Interviewer: What surface does this binder cover?

Designer: A mostly helical face of a Comamonadaceae protein annotated as an aldehyde dehydrogenase, possibly one domain of it. Aromatic residues, methionines and glycines lie there among charged side chains. The 90-residue minibinder meets them mainly with its second and third helices.

Interviewer: The target's sequence is: MANDIHATAADAVSNDQVIDVLNDLLENSRDGEYGFRACAKEVDSAQLKPVFESRASQCASAASELVALIRQLGGKADDGGTVSGAMHRGWVHVKGTVGANSALSMLEECERGEDAAVARYRKALKENLPPEVRMVVQRQADGAQANHDQIKGLRDQFRSAKG

The starting binder's sequence is: SSEVEELLKELSEELKNPKNPIAAILKVFIAIHSIIAGIPSKETRKKMKEARERNFEKLIEEHGINPSPQQQMDALEAILKDLREILRAQ

The two are predicted to dock like this:
């Protein structure tokens, strides 16, 4: 594929299917970026804050890669209708003296979100993706799995400390 | 969807006279995000995200960008109500 991921005219329906898969993963990445950045903003834990910030940044990078792939296929990247401008511009400022219980609650909800994210990558990888698209999606899926495993471990650690 | 409906009810209970309103707001805010992300149907996720967006926009329009804890809890309950209605319409 000499670094060209263009499909033939017979694959126009296939390109539309690939673009739909990539836009689902783009939604997934933007949801993840927003969720982790919100958690990072509000958590009062020196241990968790950098973890959440790092995950948000990884989700942002994943989103950028997916936008580029969608555009190379001639598609239109969804503009992030999953996160509103109002939410982004300054909704809900919770000034937190959030303790360990609130950190556990954030980990519980982050792990739920990561389960969904990993499942979406697994679904995407079952599709007949072009090789270079598959390589990017597989790498992002591996990262999502690693993120999930780290968040789950932290959640389990905080659950044990709570008991 | 029975599990999701139960979770939405539990979150509404968290907003009724919470011992720590700031903690309840944060938990419910993040939980709504996670619940929507876990909905399998793309169409249903879209409807839920739109309902979330409309309620946040209303909160900002009515109260500005620094609403009180009670105003935030009211907006979150409105979101939870809309999500339950979307589930029931399925």
């Amino acid at each position: 594929m000499a670094n060209d991921i263009h499909a033939t005219a017979a694959d126009a329906v296939s390109n539309d299917q690939v673009i739909d898969v990539l836009n689902d993963l783009l939604e997934n990445s933007r949801d993840g970026e927003y969720g982790f950045r919100a958690c990072a903003k509000e958590v009062d834990s020196a241990q968790l804050k950098p973890v959440f910030e790092s995950r948000a940044s990884q989700c942002a990078s994943a989103a950028s890669e997916l936008v580029a792939l969608i555009r190379q296929l001639g598609g239109k990247a969804d503009d992030g209708g999953t996160v509103s401008g109002a939410m982004h511009r300054g909704w809900v400022h919770v000034k937190g003296t959030v303790g360990a219980n609130s950190a556990l609650s954030m980990l519980e909800e982050c792990e739920r979100g990561e389960d969904a994210a990993v499942a979406r990558y697994r679904k995407a990888l079952k599709e007949n993706l072009p090789p270079e698209v598959r390589m990017v999606v597989q790498r992002q899926a591996d990262g999502a799995q690693a993120n999930h495993d780290q968040i789950k471990g932290l959640r389990d650690q905080f659950r044990s400390a709570k008991g | 969807s029975s599990e999701v409906e139960e979770l939405l009810k539990e979150l509404s209970e968290e907003l009724k006279n919470p011992k720590n309103p700031i903690a309840a707001i944060l938990k419910v805010f993040i939980a709504i995000h996670s619940i929507i992300a876990g909905i399998p149907s793309k169409e249903t996720r879209k409807k839920m995200k739109e309902a979330r967006e409309r309620n946040f926009e209303k909160l900002i329009e009515e109260h500005g960008i620094n609403p009180s804890p009670q105003q935030q809890m009211d907006a979150l309950e409105a979101i939870l109500k809309d999500l339950r209605e979307i589930l029931r319409a399925q």

What kind of evidence do we have?

Designer: Every structure and every shift in binding is computed, not measured.

Interviewer: The first candidate swaps histidine 33 to tyrosine in the binder's second helix. The histidine rests against the target's Asp31 and hydrogen-bonds to its backbone. Is the variant a stronger binder than the start, or a weaker one?

Designer: Neither; predicted binding is about the same, so the start remains the current lead. Tyrosine meets target Asp31 and Met87 without that hydrogen bond, and binder Ser34 loses its bond to the backbone of target Glu109. Added packing may offset those losses.

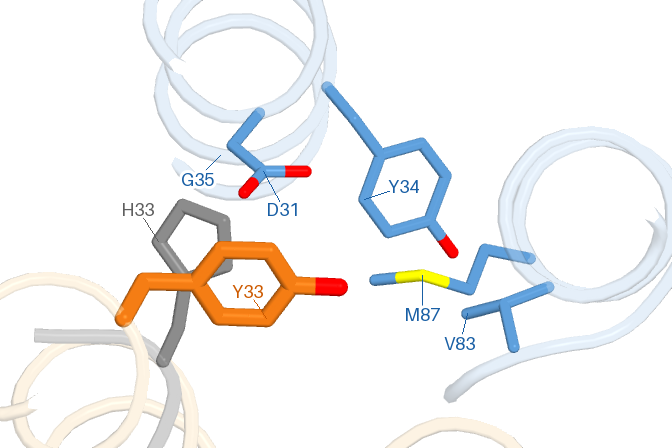
Histidine 33 to tyrosine, with the old side chain gray, the new one orange, and target residues including Asp31 and Met87 blue. Here and below, any dashes link polar atoms that lie close in one sampled model; the text goes by what most predictions agree on, which may be fewer bonds.

Interviewer: In the same helix, Leu26 lies against the target's Glu42 and Met106. If we swap leucine 26 to phenylalanine, which way does binding move?

Designer: Upward, the prediction says, and this becomes the current lead. The ring keeps both neighbors and reaches target Cys39 and Val98, while binder Ser34 bonds to target Glu109 itself in place of its backbone. Broader nonpolar contact plausibly explains the gain.

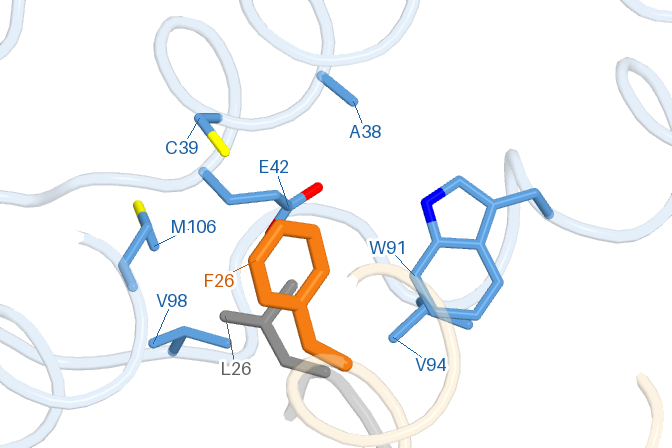
Leucine 26 to phenylalanine, with target Cys39, Glu42, Val98 and Met106.

Interviewer: Good or bad for binding: phenylalanine 26 to glycine, removing the ring that touches target Cys39, Glu42, Val98 and Met106?

Designer: Good, as modelled, so Gly26 is carried forward. It only grazes target Glu42 and Asn101, but binder Ala23 now meets target Ala100 and makes a backbone hydrogen bond to Asn101. Binder Ile30 gains target Ala38, while the binder's Ala31 and Arg45 ease away from target Glu109 and Arg120, respectively. There may be two ways to improve on leucine here: a ring reaches more surface, while glycine lets its neighbors settle differently.

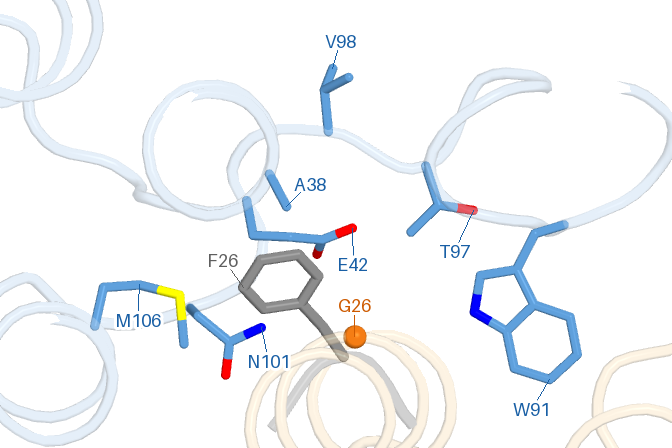
Phenylalanine 26 to glycine, with target Glu42, Asn101 and Met106.

Interviewer: Next door, binder Lys27 leans on target Met106. Does lysine 27 to histidine give a stronger binder than the current lead, or a weaker one?

Designer: A far weaker one is predicted, and lysine stays. The variant cannot be placed reliably on the target, so its contacts are unknown. Perhaps a short, rigid ring cannot follow the methionine as lysine's flexible chain does.

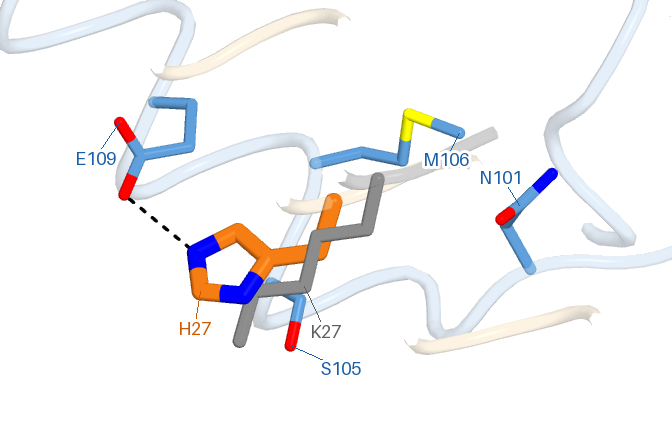
Lysine 27 to histidine, with target Met106 and Glu109.

Interviewer: Binder Phe29, also in the second helix, sits among target Tyr34, Met87 and Trp91. Suppose the current lead acquires phenylalanine 29 to tryptophan. Where does binding go?

Designer: Sharply downward in the prediction, so Phe29 is kept. No dependable bound arrangement emerges. This nonpolar pocket probably fits a phenyl ring and lacks room for the larger indole.

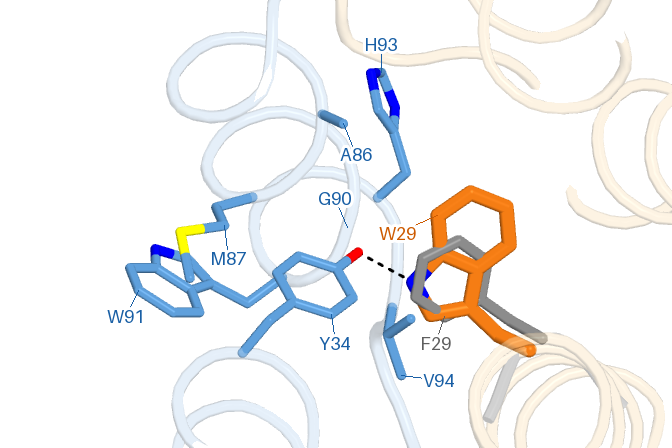
Phenylalanine 29 to tryptophan, with target Tyr34, Met87 and Trp91.

Interviewer: In the current lead, His33 touches target Asp31 and Tyr34 and still bonds to the Asp31 backbone. Is histidine 33 to tyrosine good or bad in this setting?

Designer: Very bad for predicted binding, with no trustworthy placement, so histidine remains. The same swap is neutral alongside Leu26. With Gly26, the helix may sit in a way that leaves less room for tyrosine or depends more on the hydrogen bond. A swap tolerated in one design need not be tolerated in its close relative.

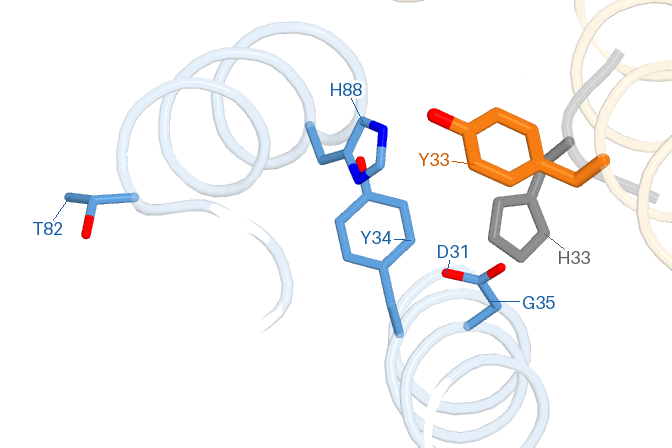
Histidine 33 to tyrosine, with target Asp31, Tyr34 and Gly35.

Interviewer: Ala31, on that same binder helix, just brushes target Glu109 and Arg112. Stronger or weaker with alanine 31 to asparagine?

Designer: Much weaker, as computed, and the swap is dropped. The binding geometry is uncertain, and such faint contacts don't explain the loss. Asparagine favors helices less than alanine does, which could contribute.

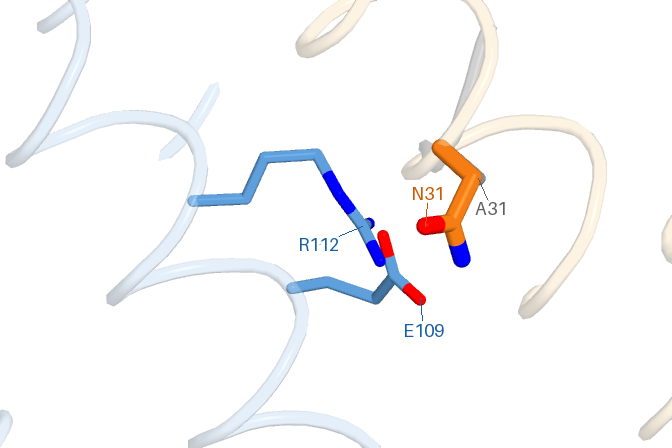
Alanine 31 to asparagine, overlaid on the lead's pose, with target Glu109 and Arg112.

Interviewer: Its neighbor Ile30 nestles among target Ala38, Cys39, Glu42, Met106 and Glu109. Which direction would binding take with isoleucine 30 to serine?

Designer: Steeply downward, by prediction, so Ile30 stays. The binder is modelled in a different position, with its serine against target Ser64. Isoleucine likely supplies a hydrophobic anchor that a small polar side chain cannot replace.

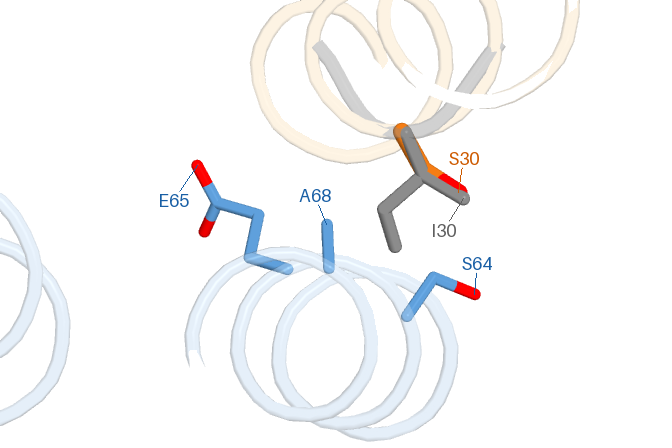
Isoleucine 30 to serine, with the lead overlaid on the variant's pose beside target Ser64, Glu65 and Ala68.

Interviewer: In the binder's third helix, Arg45 forms salt bridges with target Asp24 and Glu27, though it is close to the target's positive Arg120. Good or bad: arginine 45 to asparagine?

Designer: Bad, by a wide predicted margin, and the current lead stands. The complex is too uncertain to describe. Losing the salt bridges presumably costs more than relieving the repulsion saves.

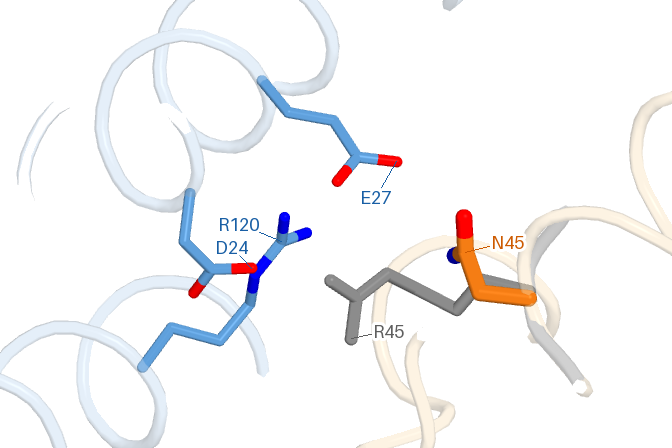
Arginine 45 to asparagine, overlaid on the lead's pose, with target Asp24, Glu27 and Arg120.

Interviewer: Further along that helix, Glu57 makes only glancing contact with target Ala86. Which describes glutamate 57 to phenylalanine better, stronger or weaker?

Designer: Far weaker is the expectation, with no clear docking position, so glutamate is retained. The light contact says little about why. The target's Arg89 is nearby, however, and may favor an acidic partner over an aromatic ring.

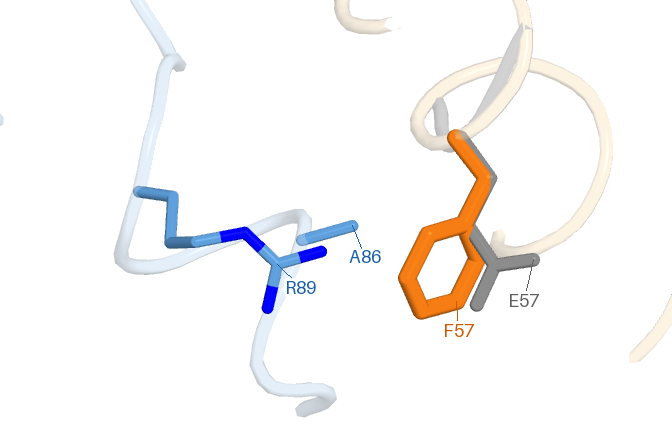
Glutamate 57 to phenylalanine, overlaid on the lead's pose, with target Ala86 and Arg89.

Interviewer: Binder Lys42, early in the third helix, skims the target's loop residue Asp78. If we swap lysine 42 to histidine, where does binding move?

Designer: A long way down, as modelled, and Lys42 stays. There is no reliable complex to inspect. Histidine is shorter and mostly uncharged, so it may forfeit an attraction to the aspartate.

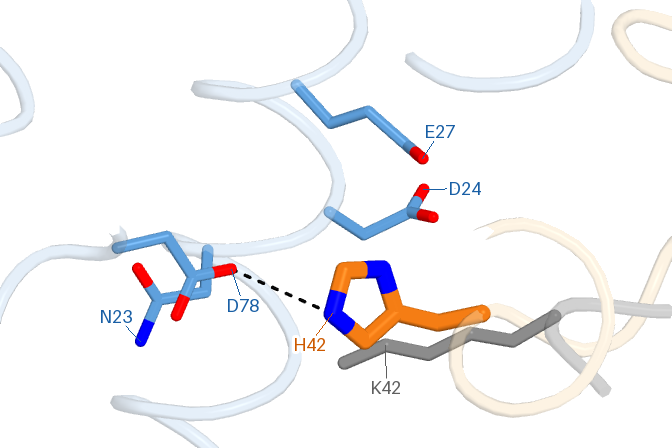
Lysine 42 to histidine, with target Asp24, Glu27 and Asp78.

Interviewer: In the middle of that helix, Glu53 hydrogen-bonds to target Ser84 and lies against both it and Met87. Is glutamate 53 to phenylalanine good or bad?

Designer: Decidedly bad in the prediction, so it is set aside. How this candidate would sit is unresolved. Phenylalanine cannot supply the hydrogen bond, and its bulk may crowd the surface.

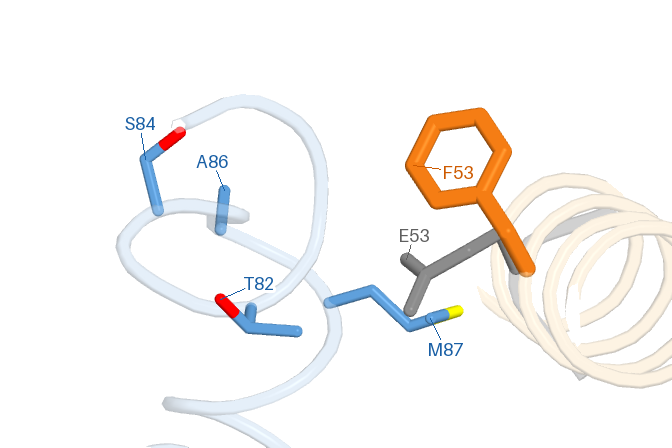
Glutamate 53 to phenylalanine, with target Ser84, Ala86 and Met87.

Interviewer: Back to binder Arg45 and its bridges to target Asp24 and Glu27. Does arginine 45 to methionine make a stronger binder or a weaker one?

Designer: A much weaker one, computationally, again without a credible placement. Arginine stays. Neither polar asparagine nor long, nonpolar methionine substitutes for it, which suggests that the positive charge matters.

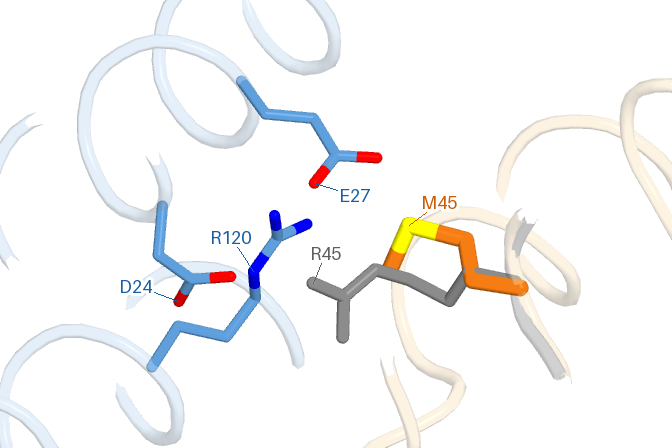
Arginine 45 to methionine, overlaid on the lead's pose, with target Asp24, Glu27 and Arg120.

Interviewer: Asn20, in the loop before the binder's second helix, is just within reach of target Ala100. Which way would asparagine 20 to aspartate send binding?

Designer: Far downward, according to the prediction, so the current lead is unchanged. The variant's position is in doubt, and the contacts offer no explanation. A new negative charge might disturb the loop, but that is speculation.

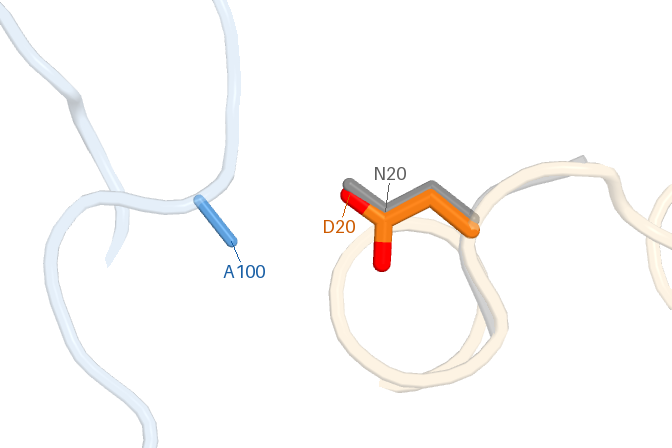
Asparagine 20 to aspartate, overlaid on the lead's pose, with target Ala100.

Interviewer: In the current lead's second helix, Ser34 rests against target Arg112. Good or bad for binding: serine 34 to phenylalanine?

Designer: Good, with a large predicted gain, and it becomes the current lead. The ring keeps target Arg112 and adds Gly35, Phe36, Glu109 and Gly113. Glycines leave open space on a helix surface, and a flat ring probably fills a hollow that serine leaves empty. Elsewhere, binder Glu53 gains target Ala86 and binder Ile60 gains target Arg89, while the binder's Phe56 and Leu76 lose touch with target Trp91.

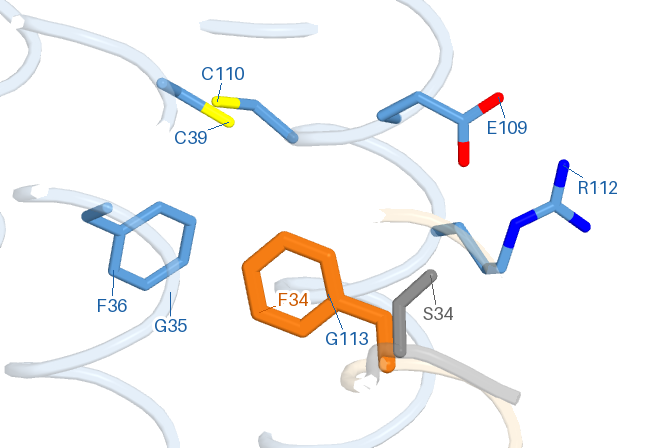
Serine 34 to phenylalanine, with target Gly35, Phe36, Glu109, Arg112 and Gly113.

Interviewer: Which candidate is best overall?

Designer: That one, which differs from the start by leucine 26 to glycine and serine 34 to phenylalanine. It is predicted to bind far better than the start, and its interface is modelled with confidence.

Its sequence is: SSEVEELLKELSEELKNPKNPIAAIGKVFIAIHFIIAGIPSKETRKKMKEARERNFEKLIEEHGINPSPQQQMDALEAILKDLREILRAQ

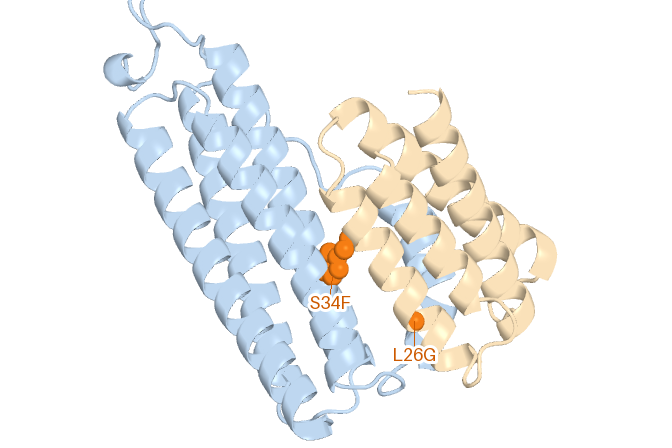
The whole final complex, with the target pale blue, the binder pale orange, and the changed positions 26 and 34 as orange spheres.

Interviewer: So what does this target want from a binder?

Designer: The predictions favor a nonpolar center on the binder's second helix. Phe29 fits among target Tyr34, Met87 and Trp91, Ile30 anchors beside target Cys39 and Met106, and Phe34 covers target Gly35 and Gly113. At binder position 26, glycine ranks above phenylalanine, and phenylalanine above leucine. Alongside these, the binder's flexible Lys27 lies against target Met106, and its His33 bonds to the backbone of target Asp31.

On the third helix, they favor complementary charges. In the best design, binder Arg45 pairs with target Asp24 and Glu27, binder Lys42 with target Asp78, and binder Glu57 with target Arg89. Binder Lys49 bridges to target Glu27 and Asp31, though no swap tests it.

They disfavor neutralizing binder positions 42 and 45, putting phenylalanine at 53 or 57, enlarging Phe29, making Ile30 small and polar, and combining Tyr33 with Gly26. Histidine at 27, asparagine at 31 and aspartate at 20 also fare badly, so light contact does not make a position free to change. Aromatic bulk is expected to help where the target leaves room for it, and to hurt where it displaces a well-matched polar side chain.